# Reshaping a minibinder's interface with a response regulator

The starting design is a helical minibinder of 71 residues that lays its second and third helices against a response regulator from an unclassified Pararhizobium. The structures and effects described here all come from computer prediction, with nothing measured in a lab.

Target sequence: MSALNTPATFQSVLVLEDNFLIALEAEYILTSLGVETVHIASTIDEAMVIVDQHGLDFALLDVQLGNDNSFAFAALLKERGIPFGFCSGYGDGVSAPAALGNVPKISKPFDQQSFANALESIRDGA

Starting binder: SEAARLFREVFERAAELFEYLAREGREEEIRQLDEFIEMFFRAFSSEEDSDDKVEAAERYIAILEAVIAAQ

Folding the sequences together gives this model.
Amino acid sequence: MSALNTPATFQSVLVLEDNFLIALEAEYILTSLGVETVHIASTIDEAMVIVDQHGLDFALLDVQLGNDNSFAFAALLKERGIPFGFCSGYGDGVSAPAALGNVPKISKPFDQQSFANALESIRDGA
Amino acid sequence: SEAARLFREVFERAAELFEYLAREGREEEIRQLDEFIEMFFRAFSSEEDSDDKVEAAERYIAILEAVIAAQ
């Protein structure tokens, strides 16, 4: 029953995603896996407010945010010791800079197993 | 089949949301809806198992219905 060990330890999660329907899908899946609070930000500015106001256990960052990407924000999270992972659309092979380390990656379209694997990876410290 | 019926239902819910967004001139949210539906199509088409197709469609329907209800 390894999946039952993960949900209770993730209380507060950030989802950075500019598509509101996709953000809601991520929230739906995370909540089904037992995450207590999901904070949604559609811009890096909104995400910064959330980071400053809440203790986050994990952040899921869409790689592409309109005409920009989330890599600089990820570097800030790394400096603050907040674990994070990426989600990327359309399987186009966009790779995070190596300096950001080994972090979970979720491909769009989403499925529940990919999210569960990512949460387990973060819990285990990978 | 149930998978085929739910596939159609996703597009029916999407059309309903599109009408709300279009009447309000919410062009960015229309683009986001298009992306979400393209994502659904890829998820649905990539699944071989009928039960997995149903599960994907049910999730997308739930999201669309929740958003429609919030309008």

The target offers a helix on which nonpolar Phe20, Leu21, Ile22, Leu24 and Tyr28 flank the charged Glu25. Binder helix 2 runs from Phe20 across to the target loops carrying Tyr90 and Pro109. Helix 3 follows the target helix, where the binder's Arg59 forms a salt bridge with Glu25. This design is the first running best.

## 1. Phe36Met/Arg42Phe/Glu55Lys

This design is predicted to bind far worse than the start. On helix 2, Phe36 covers the target's Leu21, Ile22 and Glu25, whereas methionine reaches only Leu21. Phe42 gives up target Tyr90 and only grazes Pro109, while position 55 has little contact to lose. Thinner packing is the likely cause, though no single substitution can be blamed.

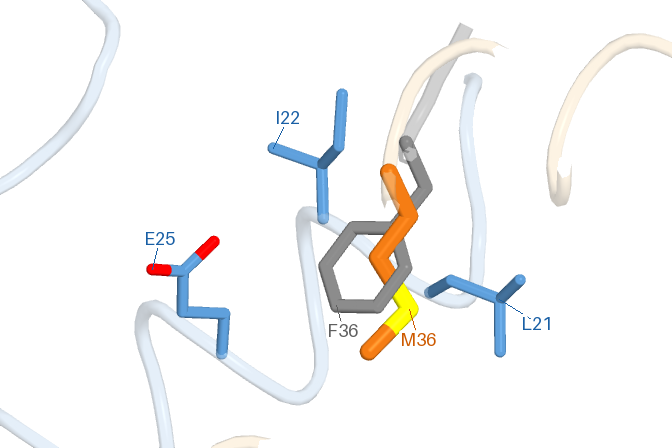
Phe36Met, with the old side chain in gray, the new one in orange, and target Leu21, Ile22 and Glu25 in blue. Throughout, dashed lines are the polar contacts of just the one model drawn; the text follows the consensus of the predictions, so the two can differ.

## 2. Glu29Phe/Arg59Thr/Ile63Leu

Predicted binding is far worse with these substitutions. On helix 3, the short Thr59 still touches target Tyr28 but loses arginine's salt bridge to Glu25 and its hydrogen bond to the Phe110 backbone. Phe29 loses touch with target Phe20, while Leu63 keeps isoleucine's partners. The missing polar bonds are a plausible part of the cost.

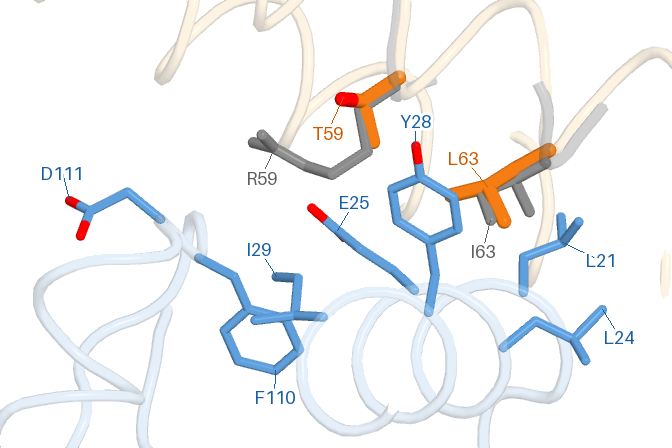
Ile63Leu and Arg59Thr beside target Leu24, Glu25, Tyr28 and Phe110.

## 3. Leu64Asn

With Leu64Asn alone, the design is predicted to bind far worse. Leu64 on helix 3 only brushes target Leu21. Asparagine loses that touch, and the binder's Val67 also comes off Leu21. These changes seem small for such a drop, so the polar side chain may also disturb the binder's own packing.

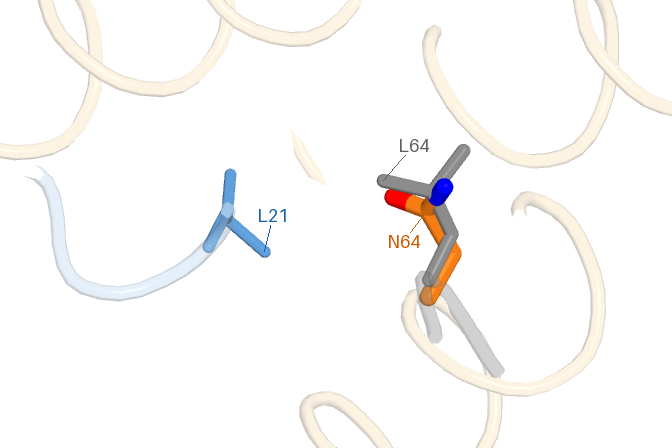
Leu64Asn near target Leu21.

## 4. Phe44Trp

Phe44Trp leaves predicted binding about the same. Neither ring at this helix 2 position makes lasting contact with the target, which probably explains why the extra bulk is tolerated. The substitution is not kept.

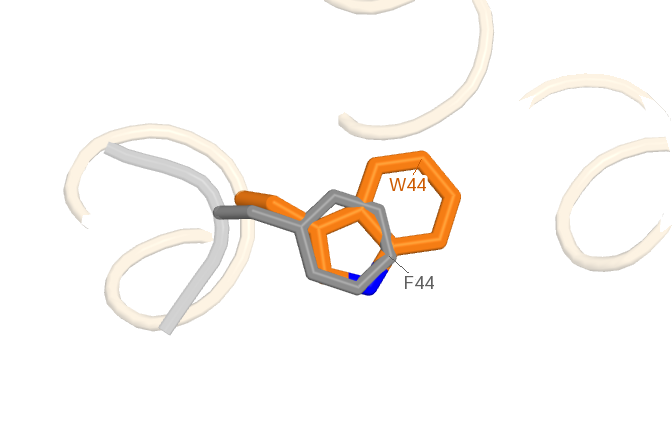
Phe44Trp, with no target residue close enough to show.

## 5. Arg42Leu/Ala62Leu/Val67Leu

The three leucines give a design predicted to bind worse. Leu42 retains the target's Tyr90 and Pro109, and Leu62 settles against its Tyr28. However, Leu67 loses target Phe20, as do the packing contacts from binder Glu29 and Gln32. Uncovering that ring may outweigh the gain at Tyr28.

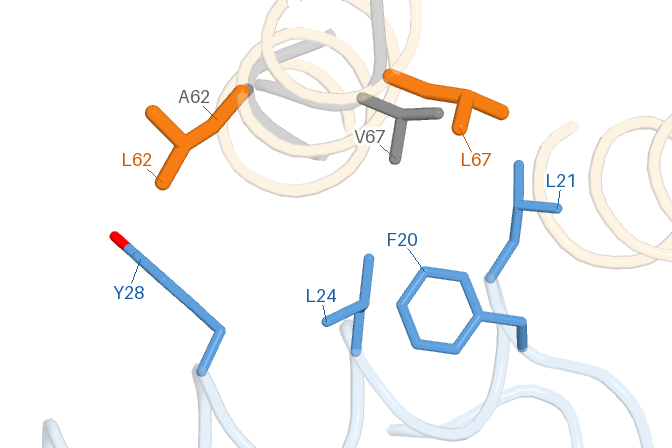
Val67Leu and Ala62Leu with target Phe20, Leu21, Leu24 and Tyr28.

## 6. Phe36Leu

The Phe36Leu design is predicted to bind far worse. Leucine still meets the target's Leu21 and Ile22 but misses Glu25, and binder Glu29, Gln32 and Val67 stop resting on target Phe20. Hydrophobicity alone appears insufficient here: the broad, flat ring may set how the whole binder sits.

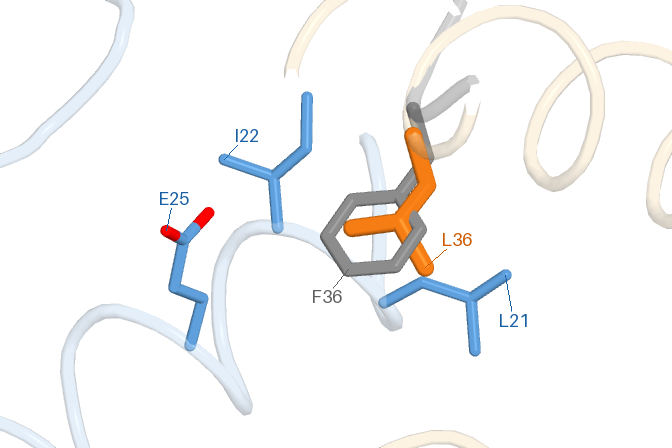
Phe36Leu against target Leu21, Ile22 and Glu25.

## 7. Gln32Ala

Predicted binding hardly moves with Gln32Ala. On helix 2, glutamine hydrogen bonds to the backbone of target Asp18 and Phe20. Alanine cannot, though it still touches Phe20 and keeps its own backbone bond to target Asn19. The lost bonds may be worth little because water can take their place.

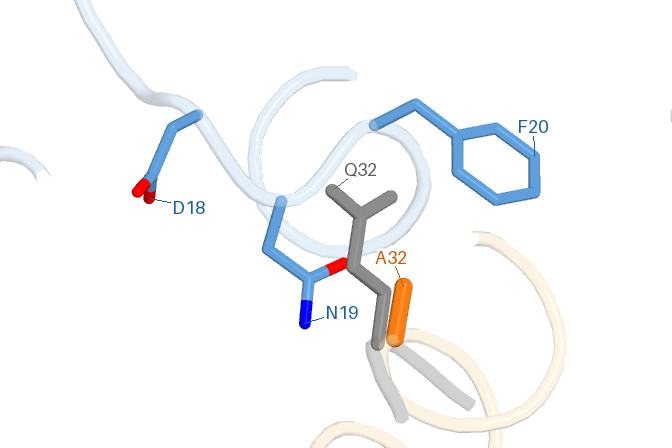
Gln32Ala next to target Asp18, Asn19 and Phe20.

## 8. Glu35Val/Arg42Ile/Arg59Ala

This combination is predicted to bind worse. Val35 cannot make glutamate's hydrogen bond to target Asn19, Ile42 loses target Tyr90, and Ala59 gives up all of arginine's contacts, including the salt bridge to target Glu25. Removing partners for the target's polar groups probably contributes. The start remains the running best.

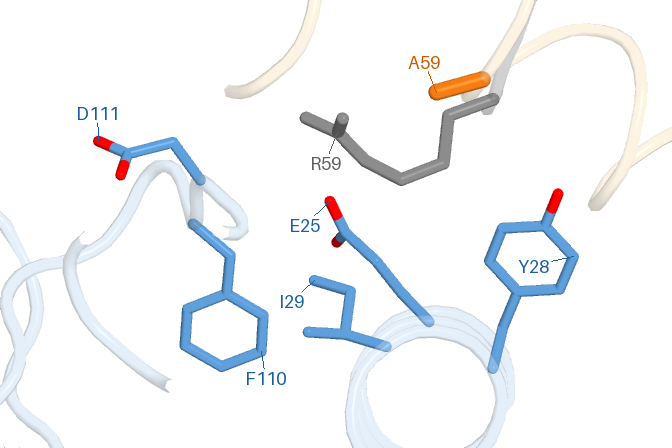
Arg59Ala with target Glu25, Tyr28, Ile29 and Phe110.

## 9. Ile63Val

With Ile63Val, the design is predicted to bind better and becomes the running best. One carbon smaller, this helix 3 residue keeps the target's Leu24 and Glu25 and trades Tyr28 for Leu21. Binder Met39 also loses target Phe110. Valine may simply fit the target helix more snugly.

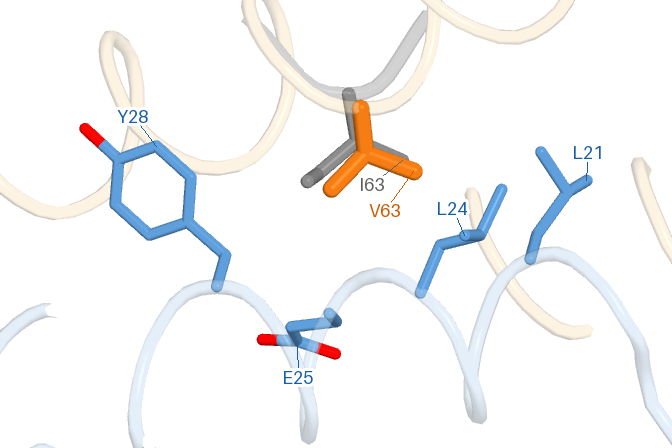
Ile63Val among target Leu21, Leu24, Glu25 and Tyr28.

## 10. Gln32Leu/Met39Arg/Glu55Leu

Added to the Val63 design, these substitutions make predicted binding far worse. The binder can no longer be placed reliably, so its new contacts are unknown. Met39 on helix 2 had nestled against target Ile22, Lys108 and Pro109, and putting a positive charge beside that lysine is one possible problem.

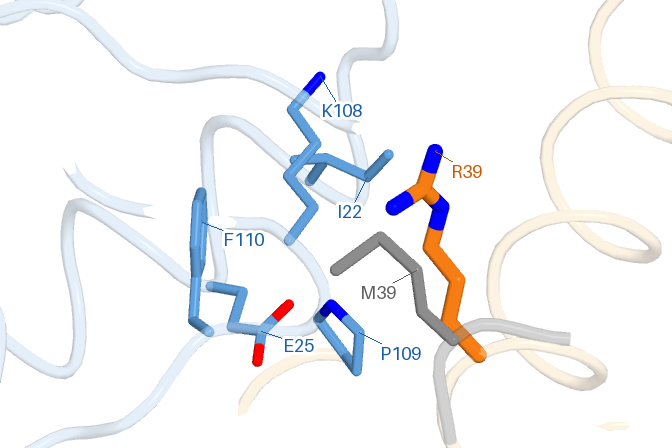
Met39Arg with target Ile22, Lys108 and Pro109.

## 11. Leu33Gln/Glu55Met/Arg59Leu

This design is also predicted to bind far worse, and no trustworthy arrangement of the complex emerges. In the running best, Leu33 rests on target Leu21 and Arg59 pairs with target Glu25. Making the first polar and the second nonpolar plausibly spoils both matches, though the effects cannot be separated.

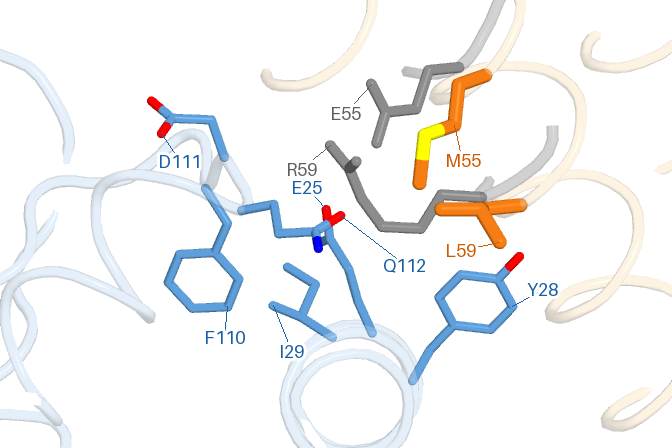
Arg59Leu and Glu55Met, overlaid on the earlier design's pose, with target Glu25, Tyr28, Phe110 and Gln112.

## 12. Arg42Glu

The Arg42Glu design is predicted to bind about as well as the running best. Glutamate keeps target Pro109 and loses Tyr90. Since even a charge reversal is tolerated, this position probably contributes little through charge. Arginine stays.

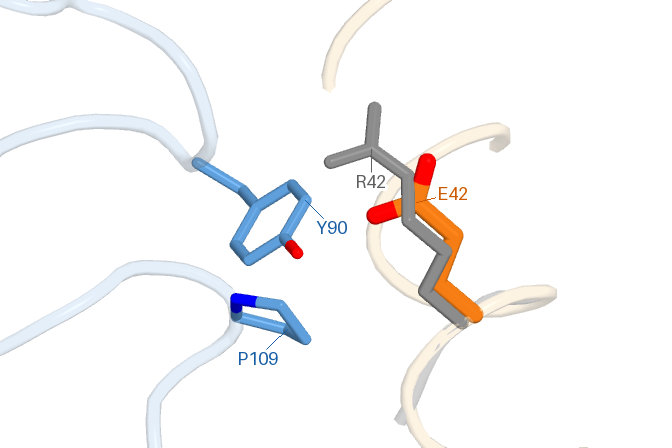
Arg42Glu beside target Tyr90 and Pro109.

## 13. Gln32Asn

Gln32Asn makes no real difference to predicted binding and is not kept. The shorter amide loses the bonds to the backbone of target Asp18 and Phe20 but stays against Asn19. Packing on Phe20 also fades, including that from binder Glu29 and Val67, which suggests that losing it does not by itself explain designs 5 and 6.

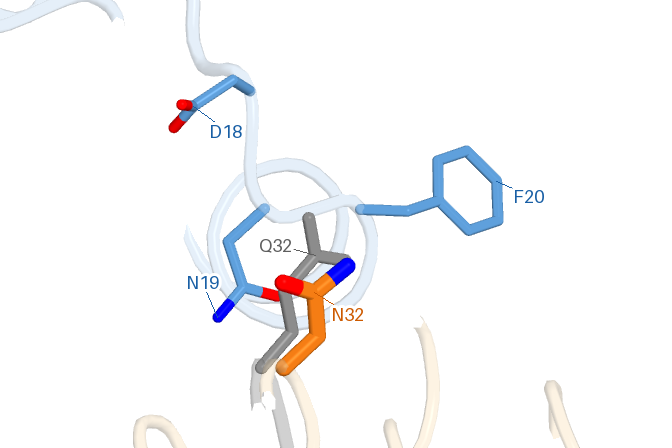
Gln32Asn near target Asp18, Asn19 and Phe20.

## 14. Met39Tyr/Ala66Lys/Val67Ala

Together, these substitutions give a design predicted to bind better. Tyr39 preserves methionine's packing against target Ile22, Lys108 and Pro109 and adds a hydrogen bond to the Tyr90 backbone. On helix 3, Lys66 spans a gap that alanine could not, lying on target Leu24 and forming a salt bridge with Glu27. Ala67 only skims target Phe20 and Leu21, while binder Leu64 closes in on Leu21.

The new polar bonds are a reasonable explanation, although none of the substitutions is tested alone. All three join Val63 in the running best.

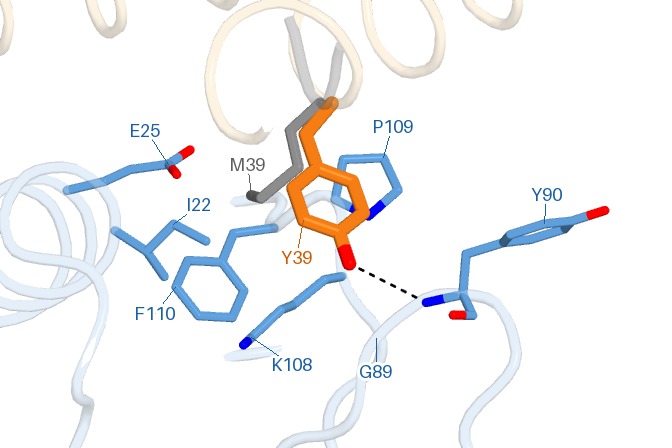
Met39Tyr with target Ile22, Tyr90, Lys108 and Pro109.

## 15. Tyr60Phe

Against the new running best, Tyr60Phe is predicted to bind worse. The ring on helix 3 still touches target Glu25, but without its hydroxyl it cannot hydrogen bond to the carboxylate. Binder Tyr39 picks up a bond to Glu25 while Phe36 loses contact with it, a rearrangement that apparently fails to compensate.

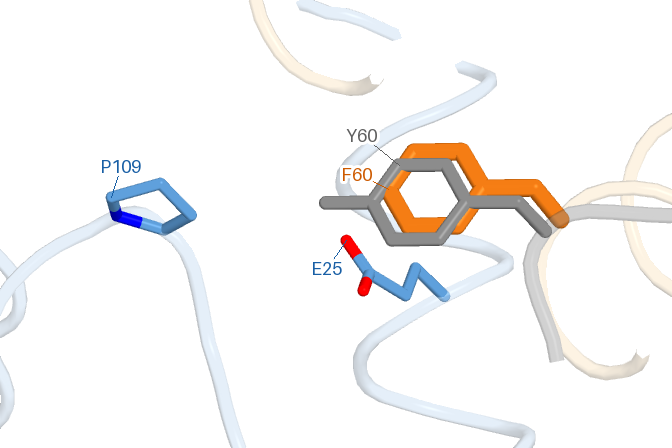
Tyr60Phe with target Glu25 and Pro109.

## 16. Leu17Tyr/Gln32Met/Phe36Met

Predicted binding is worse for this trio. Tyr17 on helix 1 touches target Leu21 as leucine did, and Met32 keeps target Asn19 but loses Asp18 and Phe20. Met36 again holds only target Leu21, letting go of Ile22 and Glu25. Given design 6, the missing ring is the leading suspect.

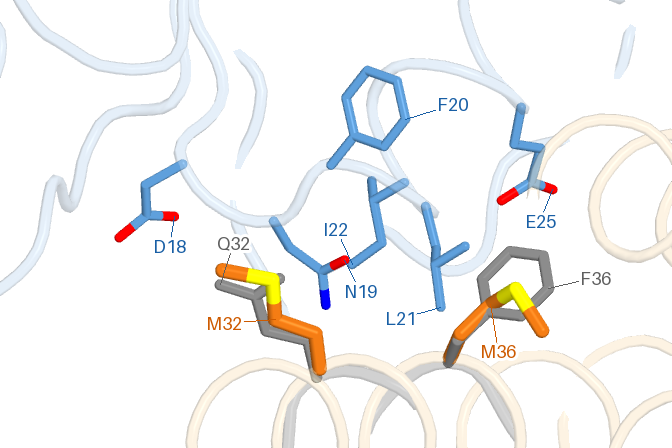
Gln32Met and Phe36Met beside target Asn19, Phe20, Leu21, Ile22 and Glu25.

## 17. Gln32Met

On its own, Gln32Met leaves predicted binding essentially unchanged. Methionine lies against target Asn19 and Phe20 without glutamine's side-chain hydrogen bonds. This points to the other substitutions as the source of the loss in design 16.

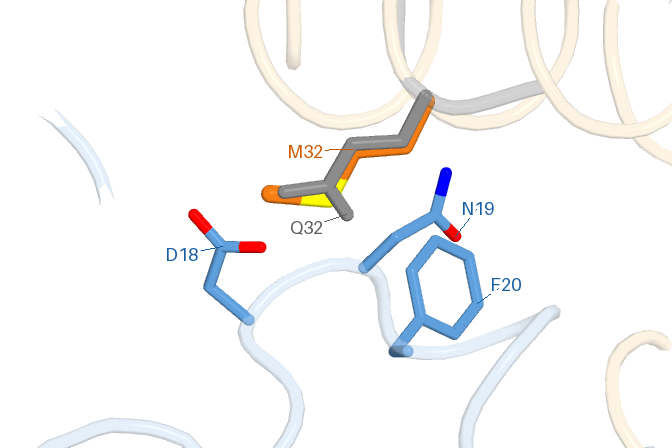
Gln32Met alongside target Asp18, Asn19 and Phe20.

## The final design and what the target wants

Design 14 is the best overall. It carries Met39Tyr/Ile63Val/Ala66Lys/Val67Ala, has a confidently modelled interface, and is predicted to bind far better than the start.

Final binder: SEAARLFREVFERAAELFEYLAREGREEEIRQLDEFIEYFFRAFSSEEDSDDKVEAAERYIAVLEKAIAAQ

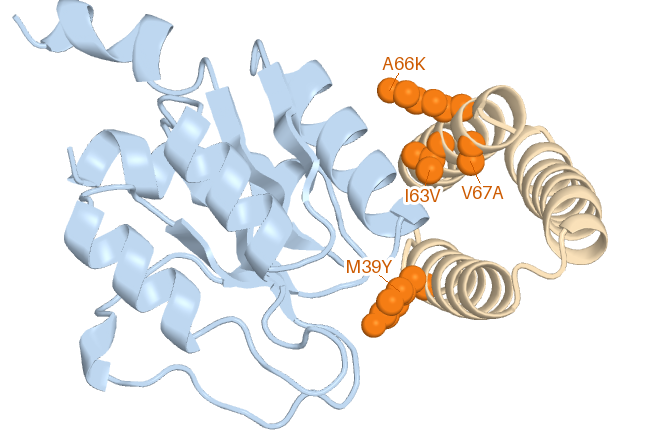
The final complex, with the target in pale blue, the binder in pale orange, and side chains that differ from the start as orange spheres.

The predictions favor closely fitted nonpolar cover for the target's Leu21, Ile22 and Leu24: phenylalanine at binder position 36, compact valine at 63 and leucine at 64. They also favor polar partners for target Glu25, namely the hydroxyl of Tyr60 and probably the charge of Arg59, which is only ever replaced in combination. Tyrosine at 39 reaching the target's Tyr90 backbone, lysine at 66 pairing with its Glu27, and a small alanine at 67 are favored as a set.

Binder positions 32, 42 and 44 tolerate the single substitutions tried. The changes to avoid, by these predictions, are replacing the ring at 36 with an aliphatic chain, putting a polar residue such as asparagine at 64, and taking away the partners of target Glu25.